The starting design is a 120-residue nanobody (VHH) modelled against a DUF1330 domain-containing protein from Nostocaceae. All structures and binding effects are computational predictions, not experimental measurements.

Target sequence: MLIMLYYKLVGHTPVAVNSLLEWQDYLHSVQDSGQHLVAETIVGEAKVSTNFSGFDLTFGDPPLLFETMVLGGPHHGRMQRYSTWEQARFGHDRTVIEVMTTSPPDE

Starting nanobody sequence: QVQLQESGGGLVQAGGSLRLSCAASGSISSFSIMGWYRQAPGKQRELVAAISDGGYTRYANSVKGRFTISRDNAANTVYLQMNSLKPEDTAVYYCNVQERGRDGSSIPYWGQGTQVTVSS

In silico complex, binder last:
Amino acid sequence: MLIMLYYKLVGHTPVAVNSLLEWQDYLHSVQDSGQHLVAETIVGEAKVSTNFSGFDLTFGDPPLLFETMVLGGPHHGRMQRYSTWEQARFGHDRTVIEVMTTSPPDE
Amino acid sequence: QVQLQESGGGLVQAGGSLRLSCAASGSISSFSIMGWYRQAPGKQRELVAAISDGGYTRYANSVKGRFTISRDNAANTVYLQMNSLKPEDTAVYYCNVQERGRDGSSIPYWGQGTQVTVSS
């Protein structure tokens, strides 16, 4: 039997939820507000996006509930996960710096 | 709106040192990433150094061990300490900062540039 592995954010703090239905209601409530988004940065042709996923299928301790993804560019598909909002914010910025190019913005 | 003011450039002999500063003013927000780019005549603008809010740094290979980036988050200011300067470091140096918007988006700002000239 699977133990509850879903979380919602209260402020920036993950809180476990008791049921899949509660988690689905939470996702609906935050879909338009963007409350799950930690940061998003365009770097040349890449987009670095960090958000709260709300689940950890590995049942980590502490659980890995935040995720950075790099989309596009030479680092496409790069991913990193985190347990806290602050770790995610710092990891986001590190990822952006690591994917930066030498080319100037030209638009 | 954020305004950036670079200072500290100038003429220096090879082997010398300079310290660049870039102060941000206007809307007082946190900056996720601050950094320095440079552009020499006839070349593309290149990253020199960048530093995140949490202190993660990256340097161009050509300046590693000679340049140090640092930031003062309370003053919204980024610094570039440039030691052991070479004529090849001659360029216009541009400050760049990334402001995090309330929706999590990143908003870039650029300074007007400061000339660094290293004579042999």
């Amino acid at each position: 039997m699977l133990i509850m592995l879903y979380y919602k954010l209260v402020g920036h703090t993950p809180v476990a939820v008791n049921s899949l239905l509660e988690w689905q209601d939470y996702l609906h409530s935050v879909q338009d507000s963007g409350q799950h988004l930690v940061a998003e940065t365009i770097v040349g042709e890449a987009k670095v996006s960090t958000n709260f996923s709300g689940f950890d299928l590995t049942f980590g301790d502490p659980p890995l509930l935040f995720e950075t993804m790099v989309l596009g560019g030479p680092h496409h598909g790069r991913m990193q996960r985190y347990s806290t909002w602050e770790q995610a914010r710092f990891g986001h910025d590190r990822t952006v710096i690591e994917v930066m190019t030498t080319s100037p913005p030209d638009e | 709106q954020v305004q950036l003011q670079e200072s500290g450039g100038g003429l220096v002999q090879a082997g010398g040192s300079l310290r660049l500063s870039c102060a941000a003013s206007g809307s007082i927000s946190s900056f996720s990433i601050m950094g320095w780019y440079r552009q020499a005549p006839g070349k593309q603008r290149e990253l020199v150094a960048a530093i995140s809010d949490g202190g993660y740094t990256r340097y161009a290979n050509s300046v590693k061990g000679r340049f140090t980036i640092s930031r003062d988050n309370a003053a919204n200011t980024v610094y570039l300490q440039m030691n052991s300067l070479k004529p090849e470091d001659t360029a216009v140096y541009y400050c760049n900062v990334q402001e995090r918007g309330r929706d999590g988006s990143s908003i870039p700002y650029w300074g007007q540039g400061t000339q660094v000239t290293v004579s042999s």

Numbering runs sequentially along each chain rather than by an antibody scheme. The nanobody lies across a target helix and a neighbouring strand. Its Ile33, Ala50, Tyr56 and Arg58 gather around target Ile97 on the helix, while its Asp53 and Arg100 form salt bridges with target Arg89 and Asp93, respectively. In CDR3, Gly104 and Ser106 make backbone hydrogen bonds with target Glu40 on the strand.

## Candidate 1: S32N

The S32N mutation improves predicted binding relative to the starting design and is carried forward. In CDR1, Ser32 only grazes target Asp93, whereas Asn32 packs against it and forms a hydrogen bond, plausibly because the amide reaches farther. Binder Arg100 also gains contact with target Ala39.

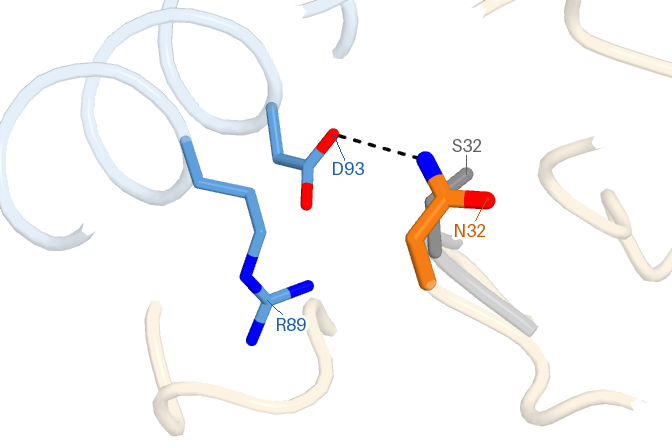
S32N beside target Arg89 and Asp93, with the old side chain gray, the new one orange and target residues blue. Dashes in these pictures mark polar contacts in a single prediction; the text follows the consensus of the predictions, so the two can differ.

## Candidate 2: N32Y and G54L

Versus the best design so far, N32Y with G54L is predicted to bind far worse. Binder Asn32 previously bonded to target Asp93, and CDR2 Gly54 brushed target Phe90. Both replacements add bulk near the helix, but without a reliable pose, crowding is only a possibility.

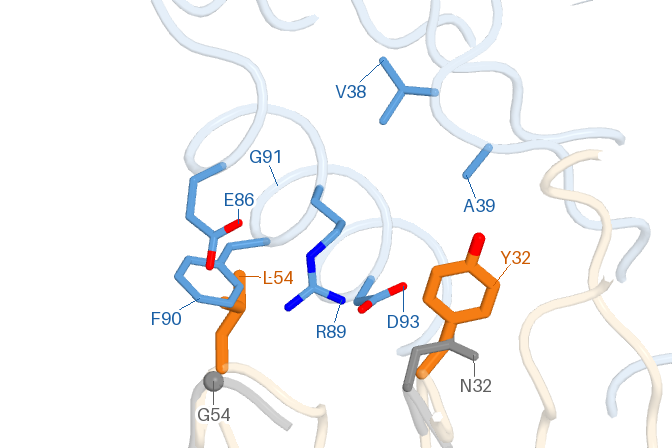
N32Y and G54L laid onto the earlier pose, near target Arg89, Phe90 and Asp93.

## Candidate 3: S52H and P108H

On this prediction, S52H with P108H would make binding much weaker. CDR2 Ser52 lightly touches target Asp93 and Ile97, while CDR3 Pro108 has no persistent contact. The candidate cannot be placed confidently, and either histidine could be responsible.

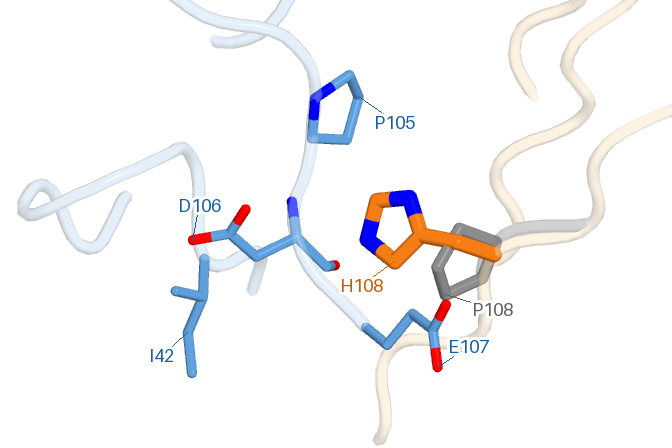
P108H laid onto the earlier pose, near target Ile42, Pro105, Asp106 and Glu107.

## Candidate 4: R58G and R100H

For the R58G and R100H candidate, predicted binding improves, and both mutations are kept. In CDR2, Gly58 gives up most of the arginine's packing against target Ile97, Glu98 and Thr101. In CDR3, Arg100 paired with target Asp93 but lay near the like-charged target Arg89. His100 instead hydrogen-bonds to target Thr41 and Asp93 and packs against target Ala39, Thr41 and His92, which may preserve polar contact while relieving repulsion.

The pose shifts: binder Phe31 settles against target Ala39, Arg89 and Asp93, while binder Asn32 loses its hold on Asp93. Neither mutation can be credited alone.

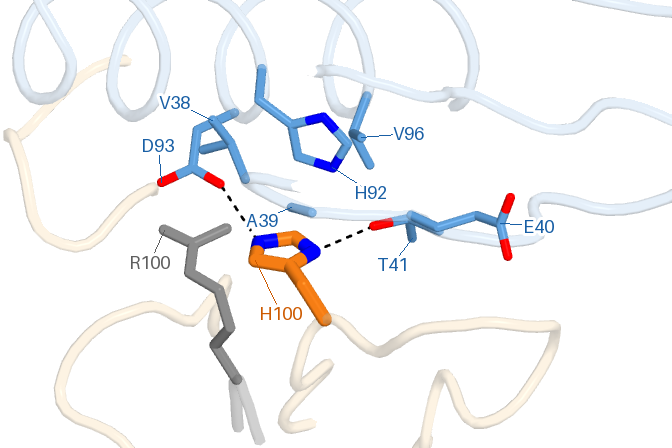
R100H among target Ala39, Thr41, His92 and Asp93.

## Candidate 5: H100S

As a variant of the best design so far, H100S is a far weaker predicted binder. No dependable pose emerges. Serine is probably too short to span target Thr41 on the strand and Asp93 on the helix as histidine does.

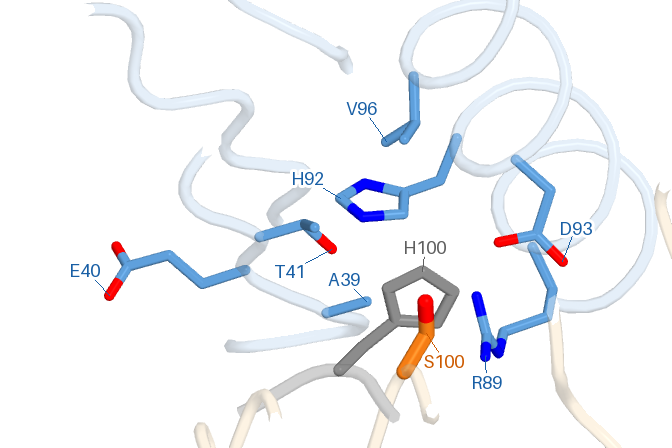
H100S with target Ala39, Thr41, His92 and Asp93.

## Candidate 6: S52K

Relative to the best design so far, S52K greatly weakens the modelled association. Binder Ser52 now rests against target Asp93, so lysine might seem a natural charge partner, yet the candidate has no reliable pose. The position may lack room for a long side chain.

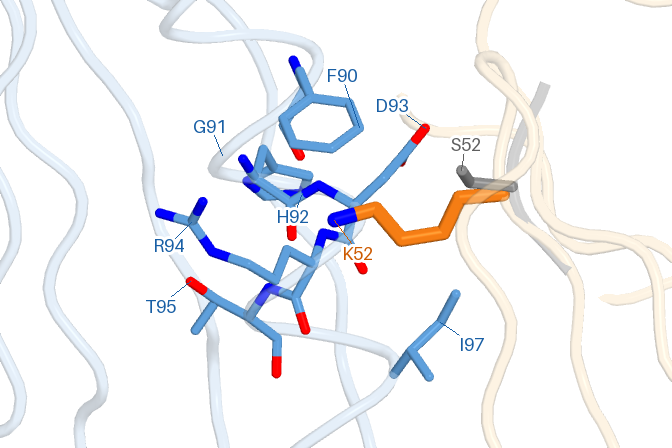
S52K laid onto the earlier pose, near target Asp93, Arg94 and Ile97.

## Candidate 7: F31M and Y59I

The F31M and Y59I mutations sharply weaken predicted binding. Binder Phe31 packs against target Ala39, Arg89, His92 and Asp93, and binder Tyr59 grazes target Thr101. Neither replacement holds a steady contact, the pose shifts, and binder His100 loses its packing against target Ala39. Loss of the ring at position 31 is a plausible cause, though it is not isolated.

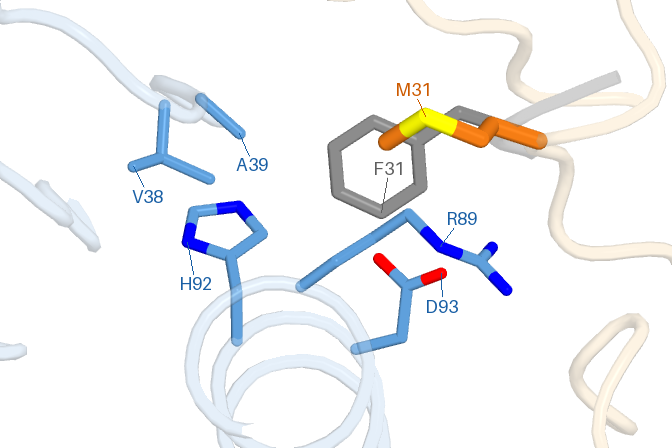
F31M with target Ala39, Arg89, His92 and Asp93.

## Candidate 8: F31Q and H100W

Versus the best design so far, F31Q with H100W is expected to bind much worse. Both original side chains contact target Ala39, His92 and Asp93. Glutamine removes an aromatic face and tryptophan may overfill the histidine's site, but there is no trustworthy pose to support either explanation.

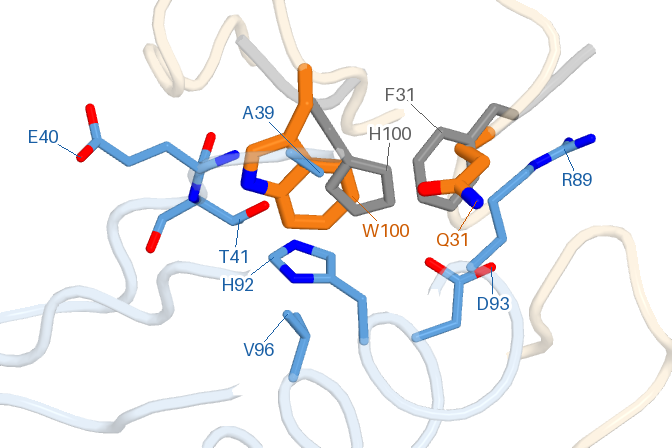
H100W and F31Q laid onto the earlier pose, near target Ala39, Thr41, His92 and Asp93.

## Candidate 9: Y59E and Q98E

On this prediction, Y59E with Q98E would make binding far weaker. Binder Tyr59 skims target Thr101, and binder Gln98 packs against target Thr41. The candidate's placement is uncertain, although added negative charge may be poorly suited to a target surface bearing Glu40, Asp93 and Glu98.

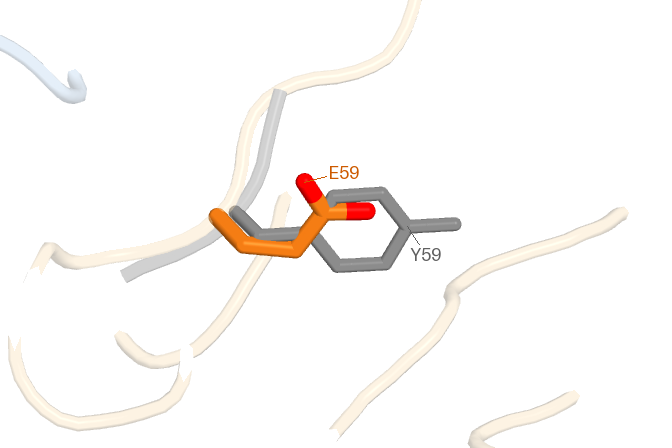
Y59E, with no target residue close enough to be drawn.

## Candidate 10: I51D and S52V

For the I51D and S52V candidate, computed binding deteriorates severely, and no reliable pose is found. Binder Ile51 makes only marginal contact with target Ile97, so a charge there may act by disturbing the nanobody's own packing. Branched Val52 may also fit poorly where serine meets target Asp93.

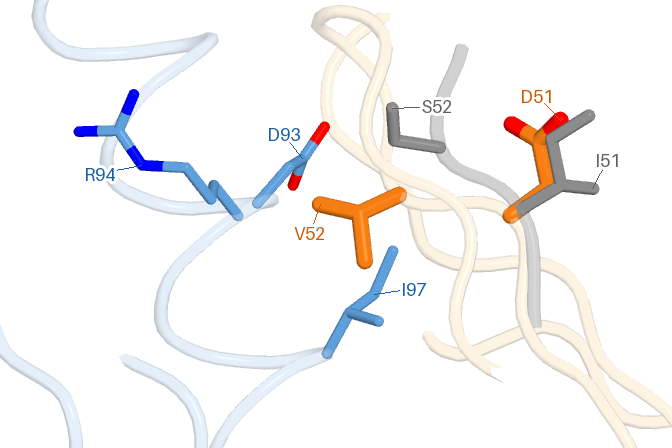
S52V and I51D laid onto the earlier pose, near target Asp93, Arg94 and Ile97.

## Candidate 11: I33P and H100Y

The candidate carrying I33P and H100Y is a much weaker predicted binder. CDR1 Ile33 covers target Asp93, Val96 and Ile97, while binder His100 links the target's strand and helix. Proline could distort the backbone and tyrosine could disrupt that link, but the new contacts cannot be assigned confidently.

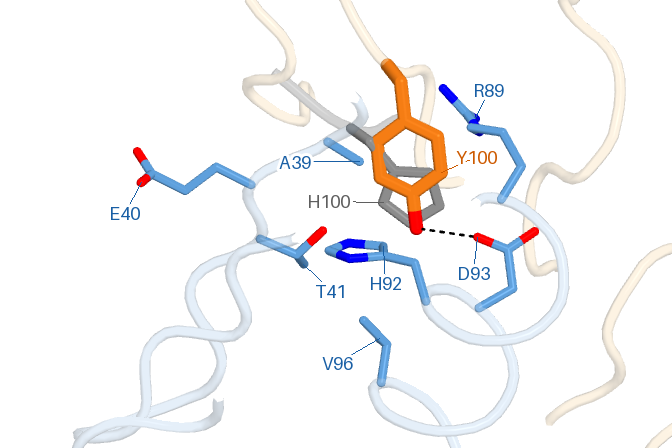
H100Y with target Ala39, Thr41, His92 and Asp93.

## Candidate 12: F31M and D53P

Relative to the best design so far, F31M with D53P greatly weakens the predicted association, leaving no credible pose. The mutations remove two partners of target Arg89: the ring of binder Phe31 and the salt-bridging carboxylate of binder Asp53. Either loss could matter.

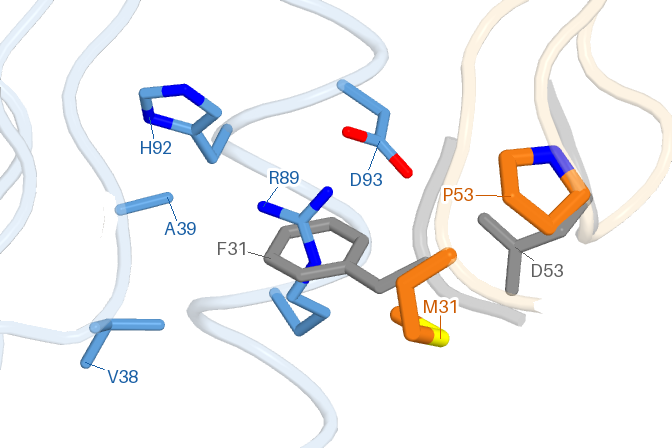
F31M and D53P with target Ala39, Arg89, His92 and Asp93.

## Candidate 13: I51V

The I51V mutation weakens predicted binding. Both side chains merely brush target Ile97, so direct contact does not explain the result. Elsewhere, binder Phe31 loses its packing against target Ala39, Arg89 and Asp93 as binder Asn32 regains contact with Asp93, suggesting an indirect effect on CDR1.

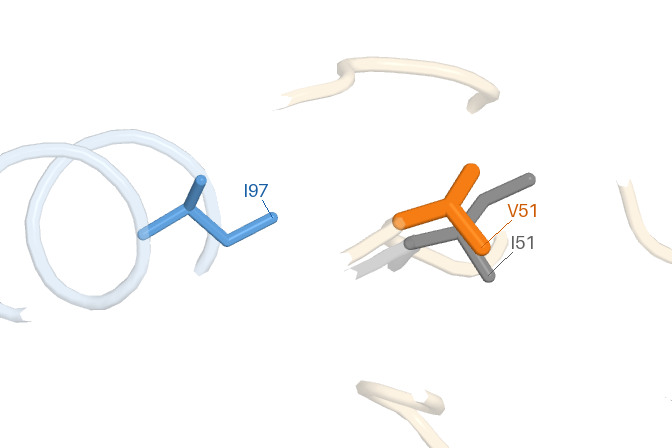
I51V beside target Ile97.

## Candidate 14: G58I and G104K

Versus the best design so far, G58I with G104K is computed to bind far worse. Binder Ile58 packs against target Ile97, which glycine only grazed, while Lys104 in CDR3 loses a faint contact with target Glu40. The pose shifts, and binder Leu47, Tyr56 and His100 lose packing against target Met100, Glu98 and Ala39, respectively. These losses appear to outweigh the local gain.

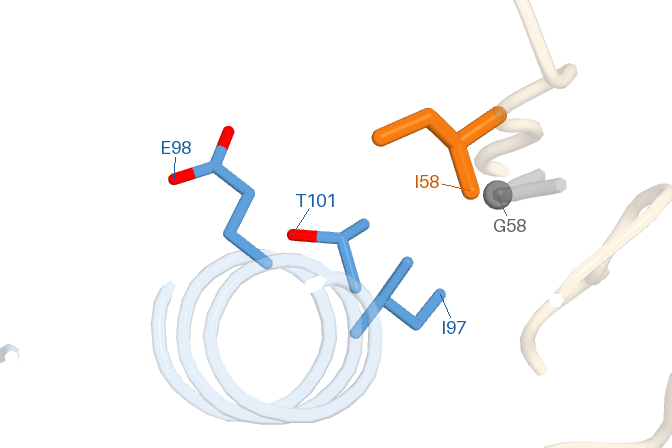
G58I with target Ile97, Glu98 and Thr101.

## Candidate 15: F31W and S105R

On this prediction, F31W with S105R would make binding stronger, and both are carried forward. Binder Trp31 retains packing against target Ala39, Arg89 and Asp93, exchanges target His92 for Val38, and adds a hydrogen bond to Asp93, a role suited to the indole NH.

Binder Ser105 had no stable contact, whereas Arg105 packs against target Leu37 and forms a salt bridge with target Glu40. Binder Ser106 also regains its backbone hydrogen bond to that glutamate. The two mutations' contributions cannot be separated.

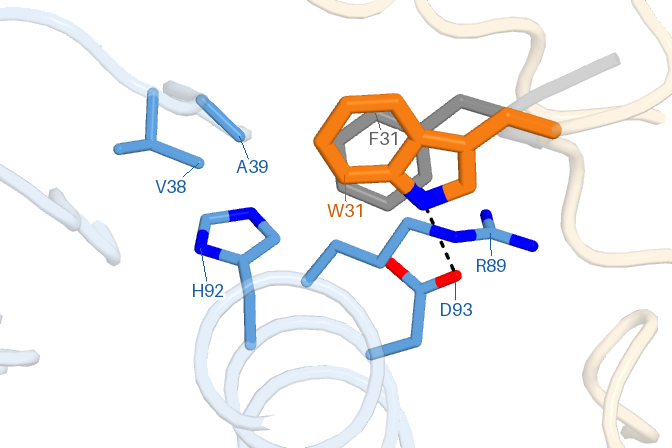
F31W with target Val38, Ala39, Arg89, His92 and Asp93.

## Candidate 16: G58E and G104M

For the G58E and G104M candidate, predicted binding deteriorates sharply, with no dependable pose. Binder Gly58 lightly touches target Ile97 and Thr101, and binder Gly104 bonds to the backbone of target Glu40. Added side chains may crowd the helix or restrict the CDR3 conformation that meets the strand.

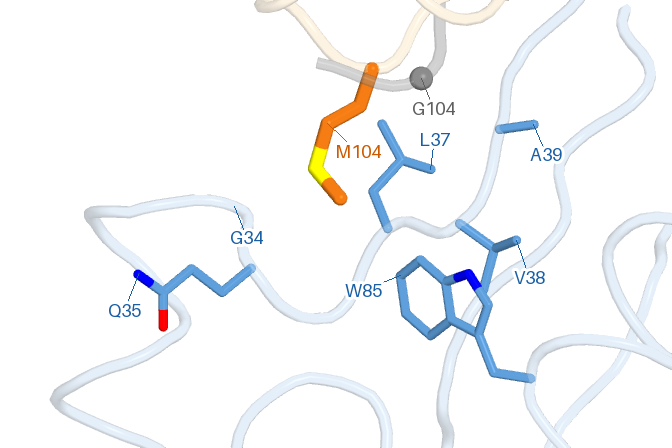
G104M near target Gln35, Leu37, Val38 and Trp85.

## Resulting design

The best design overall is candidate 15, which carries F31W, S32N, R58G, R100H and S105R. It is predicted to bind far better than the starting design, with moderate confidence in the modelled interface.

Final nanobody sequence: QVQLQESGGGLVQAGGSLRLSCAASGSISSWNIMGWYRQAPGKQRELVAAISDGGYTGYANSVKGRFTISRDNAANTVYLQMNSLKPEDTAVYYCNVQEHGRDGRSIPYWGQGTQVTVSS

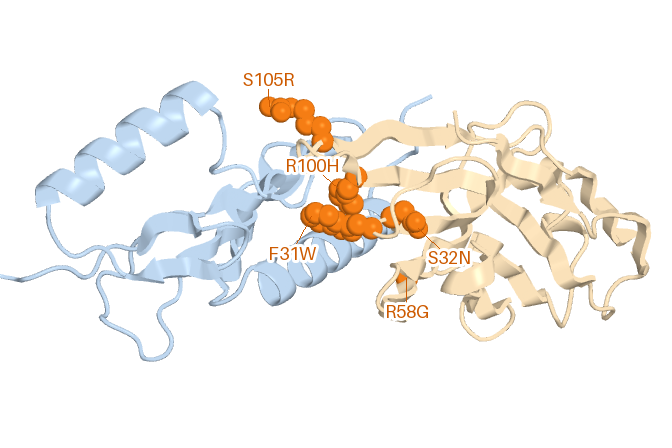
The final complex, with the target pale blue, the binder pale orange and side chains that differ from the start as orange spheres.

## What the predictions favor

Around target Asp93, the predictions favor an aromatic residue at binder position 31 and histidine at 100. In the final model, Trp31 and His100 both hydrogen-bond to that aspartate. Along the helix, binder Ile33, Ala50 and Tyr56 provide hydrophobic cover for target Ile97, binder Leu47 meets target Met100, and acidic binder Asp53 pairs with target Arg89. At the strand, target Glu40 takes backbone hydrogen bonds from binder Gly104 and Ser106 and a salt bridge from binder Arg105.

The predictions also favor keeping Ile51 and small residues at binder positions 52, 54, 58 and 104. H100S, S52K and, less severely, I51V each reduce predicted binding on their own. Bulky replacements for those glycines, larger rings at 100, prolines at 33 or 53, and new acidic side chains also appear best avoided, although that evidence comes only from paired mutations.